# Reshaping a minibinder against a starvation-inducible DNA-binding protein

The binder covers a mostly helical surface of the starvation-inducible DNA-binding protein from Alphaproteobacteria, where hydrophobic patches lie among charged side chains. It has 63 residues, forming two helices joined by a loop.

Target sequence: MRNDNVMSETEAKSIAKGLARVLADTHRLYVKTHGFHWNVEGQRFRTLHLMFEEQYTDQWNALDTIAERIRALGHYAPSSYADFEELSSVEEERGVPGPWEMVRKLIHDNELVVRTMREIRPMIDDAGDDASGNILDDRLTEHEKQIWMMKSMLKDVENKDQVTSSVLNDLS

Starting binder: GDDDEEDEEELKELAAMYQALRRAKEELENSGFPPSKAEYYGKSIQKFIDAVAAEIRELLAES

Predicted starting complex, target first:
């Protein structure tokens, strides 16, 4: 008897392994973003401090969502730093970069998470795993928003001498 | 002094960020994002536009 409403054990295991990679990427991104929030230079970059807080809060909340889906597929979620090191494409940050380098690193790492999600999406679709697909859609919206906003912040940095007087006129 | 030079460089960076965020918000209408996503992104980016404007005004008040 065929059971068309039930994912095969092989499909569930493959999706759980893929989600484990997303979980590991998200955990490492969370730790890095939280650390950047602590260490970004003073009150003079309060905008970045606020943005990093929004990002790590979203990422922290996503950990449970992803891990609970892995559990619902019948598998244990990875939950150790050693597991995350093995699974993640996101590198740890061991220093304190300048504010704009923090932003550039976060752009890169958010793009890595998006890449991981895009790599696993076909197996989710092939299995008809709409619950996992919905999670990835929500995560893509958030990561794409953050990438878009951070790239926007950097767009005119190279031309800062030419824009300052126009901005000061706008704000006066 | 060294503080003045740092303040001038920081002001330039904040001004560039402010202008870039303003332009990005203005472009949302032509972005191709679905309307609910564009509204969500617009509220988010406006918060940061306001924050950087406040930072600039505070820096100017200190000088």

Nothing here is measured: structures and outcomes alike are computed predictions. Each trial makes one or more replacements in the baseline, the best binder so far.

## Trial 1: E10D

Can E10D go in without costing binding? Yes, binding is predicted to improve. In the first helix, aspartate keeps glutamate's salt bridge with target R44. Elsewhere, binder M17 and A20 gain packing and Q19 a hydrogen bond, while Y40 loses contacts. The shorter acid may let the helix settle closer. E10D joins the baseline.

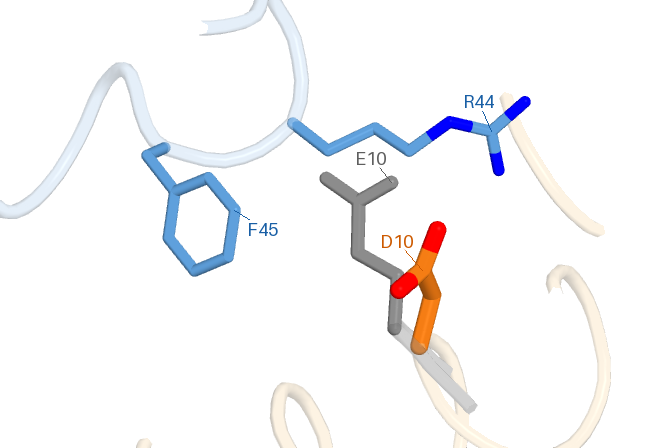
E10D beside target R44 and F45, with the old side chain gray, the new one orange and target residues blue. Each close-up shows one of several predicted models, with close polar atoms joined by dashes; the text counts only contacts that most of the models share.

## Trial 2: D10L+E27R+E55D

Does D10L+E27R+E55D reduce affinity? Yes, according to the prediction, so the baseline stays. Leucine cannot form the salt bridge to target R44. Arginine pairs with target D156 but approaches positive K155. In the second helix, the shortened D55 pairs with target R46 but gives up hydrogen bonds to F45, R46 and T47. The blame cannot be assigned to one replacement.

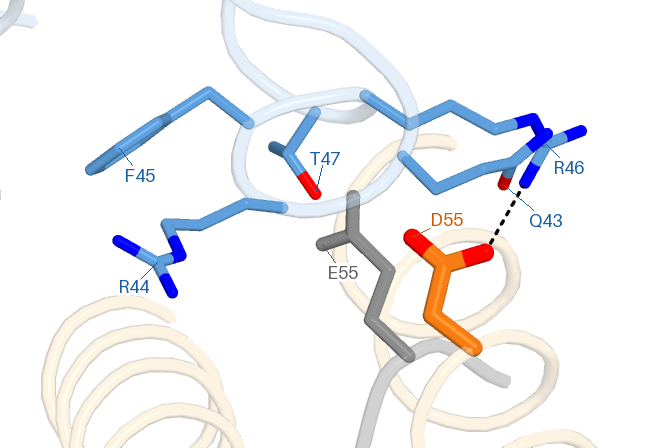
E55D with target Q43, R44, F45, R46 and T47.

## Trial 3: A51S

With A51S, would the binder hold on more firmly? Yes, in the model it would. This second-helix alanine rests against target T47. Serine keeps that contact and adds a hydrogen bond, a plausible source of the gain. A51S is carried forward.

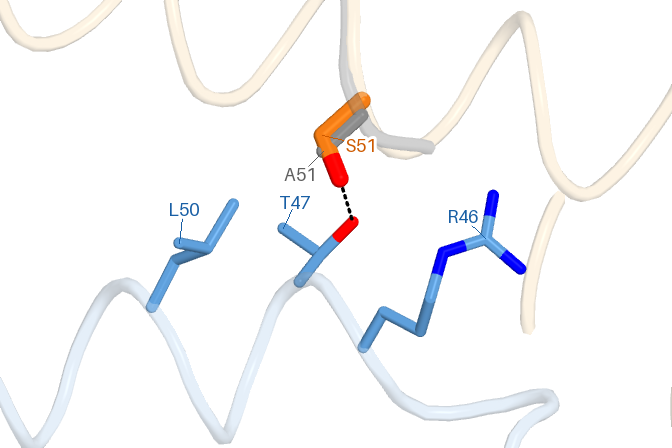
A51S with target R46, T47 and L50.

## Trial 4: A16V

In which direction does A16V push binding? Downward, as computed. Alanine in the first helix nestles against target D156, V157 and K160. Valine loses D156, and binder D7 and E9 lose salt bridges, suggesting that its branched side chain fits poorly in this baseline. Alanine stays.

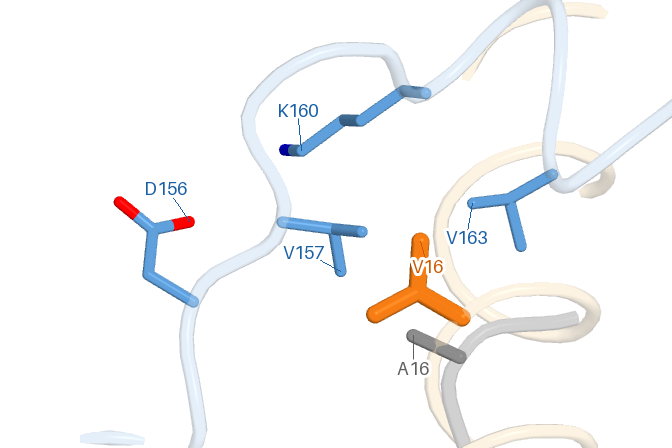
A16V with target D156, V157, K160 and V163.

## Trial 5: A20G

Is A20G predicted to improve on the baseline? No, the two are roughly equal. Glycine gives up this first-helix alanine's packing against target S152, M153 and D156, but its backbone hydrogen bonds to S152 as well as D156. The changes may cancel, and the baseline stands.

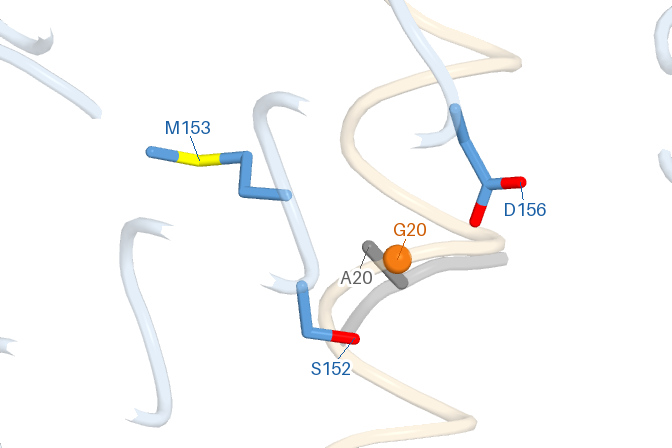
A20G with target S152, M153 and D156.

## Trial 6: A15M

Is A15M harmful or helpful? Neither, the model suggests. Alanine touches target T164 and V167, whereas methionine reaches V163, V167 and L168. Nearby, binder L11 loses T164 and L168, so the longer side chain seems mainly to redistribute packing. It is not adopted.

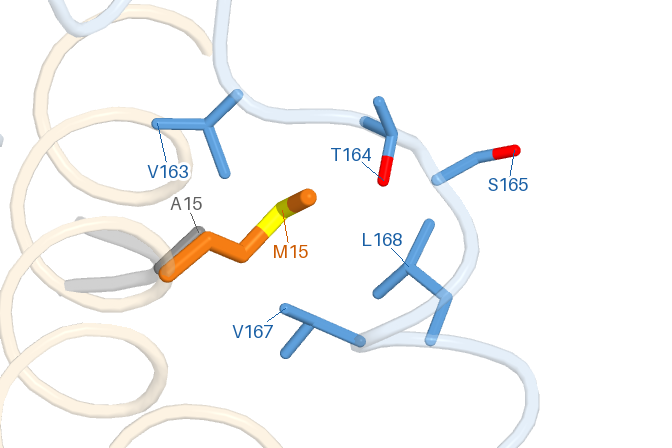
A15M with target V163, T164, S165, V167 and L168.

## Trial 7: E6Q

Can E6Q go in without weakening the complex? Yes, predicted binding holds steady. Neither residue makes lasting target contact from this spot early in the first helix, so the charge probably matters little. The baseline is unchanged.

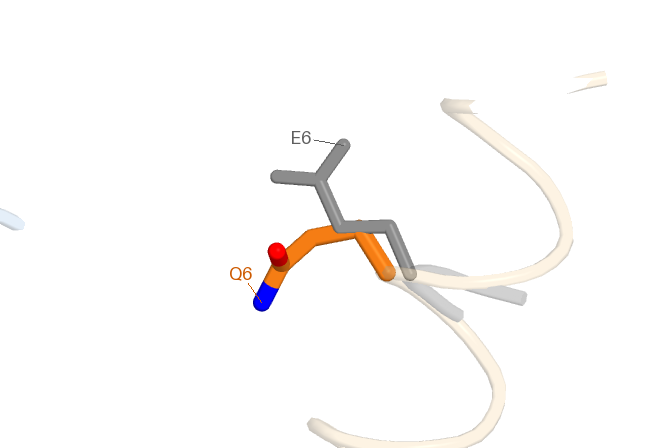
E6Q, with no target residue close enough to draw.

## Trial 8: K12Y

Does K12Y reduce affinity? Yes, the computed affinity falls. Lysine lies against target K160 and forms a salt bridge with D161. Tyrosine retains only the K160 contact, and losing the charge pair is a likely cost. Lysine stays.

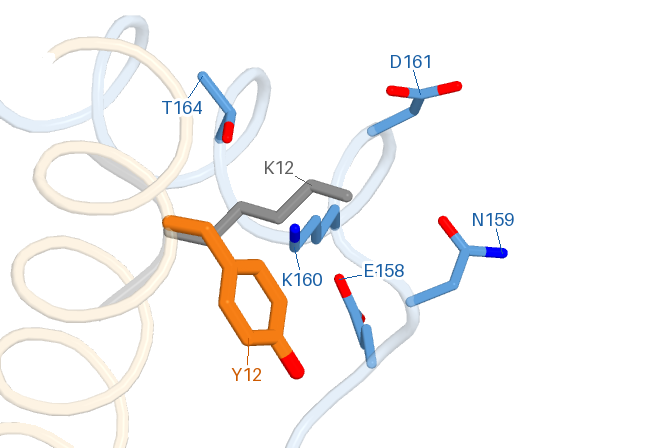
K12Y with target E158, N159, K160, D161 and T164.

## Trial 9: A16G

Would A16G give a firmer hold? No, a looser one is predicted. Alanine's packing against target D156, V157 and K160 gives way to a faint brush with V163. This position appears to need a side chain, and glycine is set aside.

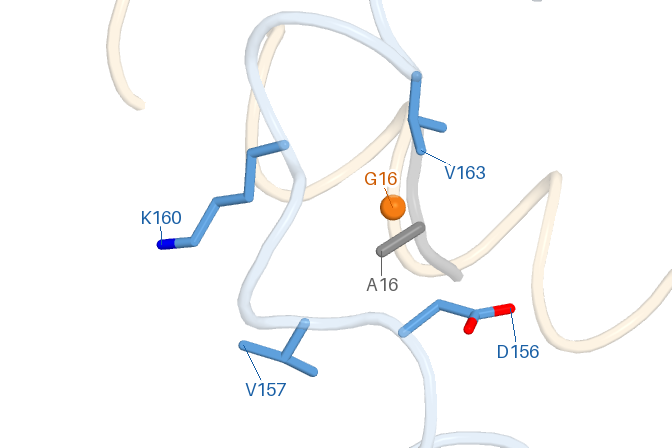
A16G with target D156, V157, K160 and V163.

## Trial 10: R23F

Which way does R23F move binding? Sharply downward, in the prediction. From the first helix, arginine hydrogen bonds to the side chain and backbone of target S152 and pairs with D156. Phenylalanine can do neither and only grazes K155, which probably explains the drop. Arginine stays.

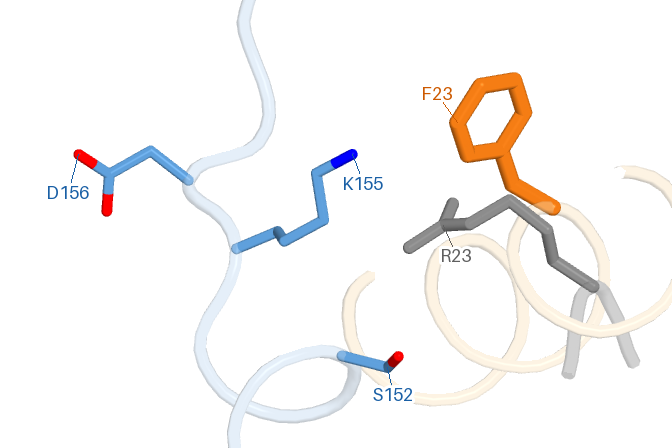
R23F with target S152, K155 and D156.

## Trial 11: E13F+A15M+F48Y

Is E13F+A15M+F48Y a predicted improvement? No, it is a step backward and is dropped. F13 touches target W100, V157 and K160 but lacks glutamate's hydrogen bond to W100 and salt bridge with K160. M15 again reaches target L168. In the second helix, Y48 keeps most of phenylalanine's packing and hydrogen bonds to target E54. A15M alone is neutral, which casts suspicion on the other two or on the combination.

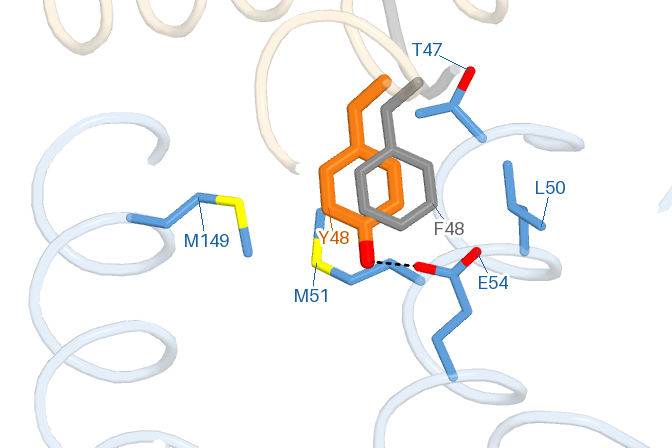
F48Y with target T47, L50, M51, E54 and M149.

## Trial 12: E62Q

Does E62Q harm or help? Neither, as modelled. Near the binder's C-terminus, a salt bridge with target R44 becomes a hydrogen bond, apparently an adequate substitute. The baseline keeps glutamate.

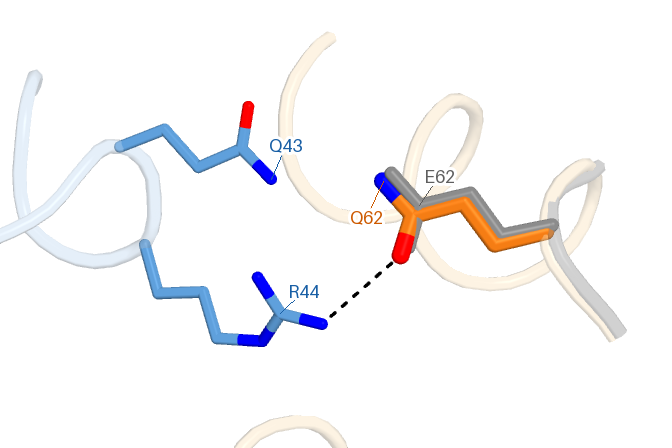
E62Q with target Q43 and R44.

## Trial 13: A20H

Can A20H go in without losing binding? No, predicted binding falls steeply, and alanine stays. The model cannot place this variant reliably, so there are no new contacts to interpret. Since alanine sits close against target S152, M153 and D156 and glycine is tolerated, histidine is probably too large.

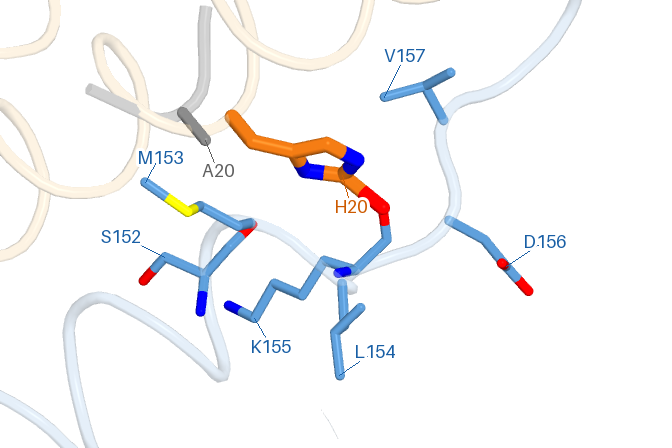
A20H with target S152, M153, L154, K155, D156 and V157.

## Trial 14: E13F+A16V+A20G

Does E13F+A16V+A20G reduce affinity? No, it raises the predicted affinity and becomes the baseline. F13 trades glutamate's polar bonds for a hydrophobic patch formed by target F45, L48, P99 and W100. V16 keeps alanine's partners and adds target W100 and V163. G20 sheds alanine's packing, and its backbone bond moves from target D156 to S152.

Alone, A16V is unfavorable and A20G neutral, while E13F is part of the unfavorable trial 11. Perhaps glycine lets the helix shift to accommodate both larger side chains, but no single replacement can take the credit.

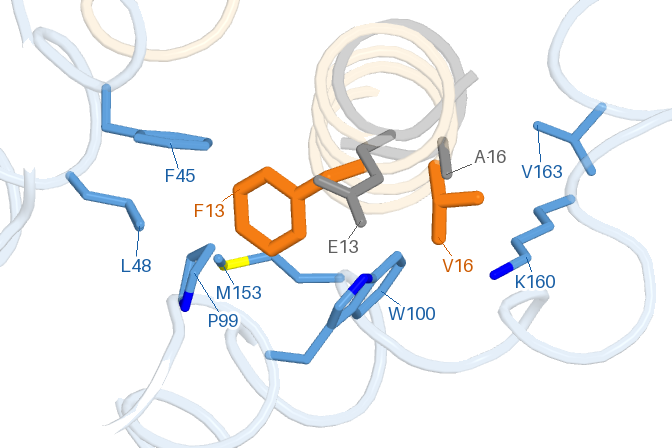
A16V and E13F with target F45, L48, P99, W100, M153, K160 and V163.

## Trial 15: F33D

With F33D, would the grip be firmer? No, it is expected to weaken. From the binder's loop, phenylalanine leans on target T141, K145 and W148, whereas aspartate finds no stable partner. Binder G20 and R23 also lose their hydrogen bonds to target S152, so the ring may help seat the first helix. Phenylalanine stays.

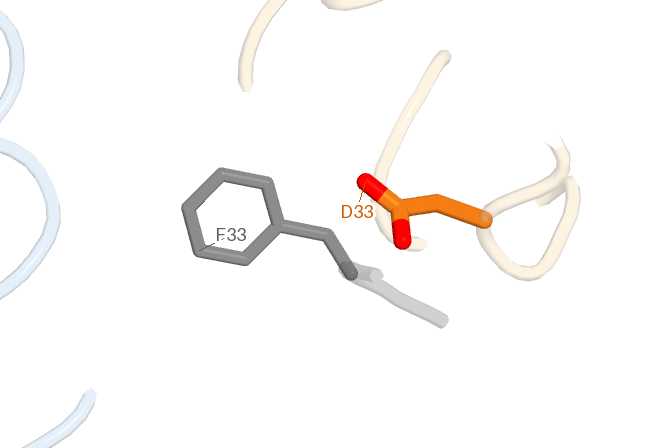
F33D, with the old binder laid onto the new pose and no target residue close enough to draw.

## Trial 16: A15M

Where does A15M push binding in the current baseline? Nowhere; the prediction stays put. Methionine keeps alanine's contacts with target T164 and V167 and adds L168, but binder L11 again loses T164 and L168. This looks like another even trade, and alanine remains.

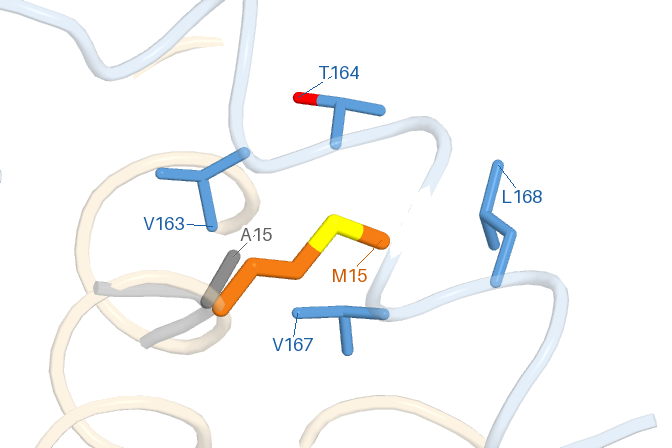
A15M with target V163, T164, V167 and L168.

## Trial 17: R22N

Is R22N predicted to beat the baseline? No, they are about level. This first-helix arginine only skims target D170, and asparagine has no persistent contact, so there seems little to lose. The baseline stands.

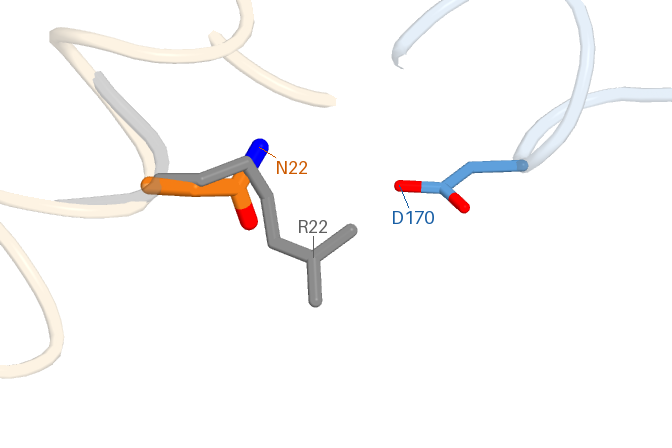
R22N with target D170.

## The resulting binder

The best design carries E10D+E13F+A16V+A20G+A51S. It has a confidently modelled interface and is predicted to bind far better than the start.

Final binder: GDDDEEDEEDLKFLAVMYQGLRRAKEELENSGFPPSKAEYYGKSIQKFIDSVAAEIRELLAES

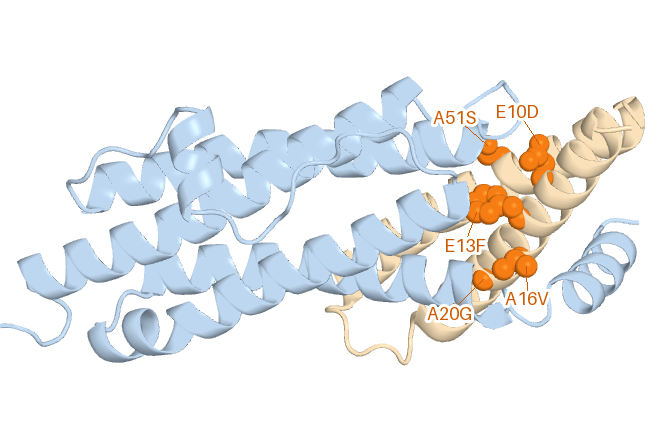
The whole final complex, target pale blue and binder pale orange, with side chains that differ from the start as orange spheres.

## What this target wants

Along the binder's first helix, the predictions favor aspartate at 10 for target R44, lysine at 12 for target D161, and especially arginine at 23 for target S152 and D156. They also favor binder F13, V16 and G20 as a set, with the phenylalanine in the hydrophobic patch around target W100.

Beyond that helix, they favor an aromatic ring at binder position 33 against target W148 and a small hydroxyl side chain at 51 for target T47. Binder F48 supplies broad packing and E55 bonds to the target backbone from F45 to T47, although neither is tested alone.

The changes to avoid, on these predictions, are bulk at binder position 20, aromatics in place of the charges at 12 and 23, aspartate at 33, and glycine or a lone valine replacement at 16. The replacements tried singly at 6, 15, 22 and 62 make little predicted difference.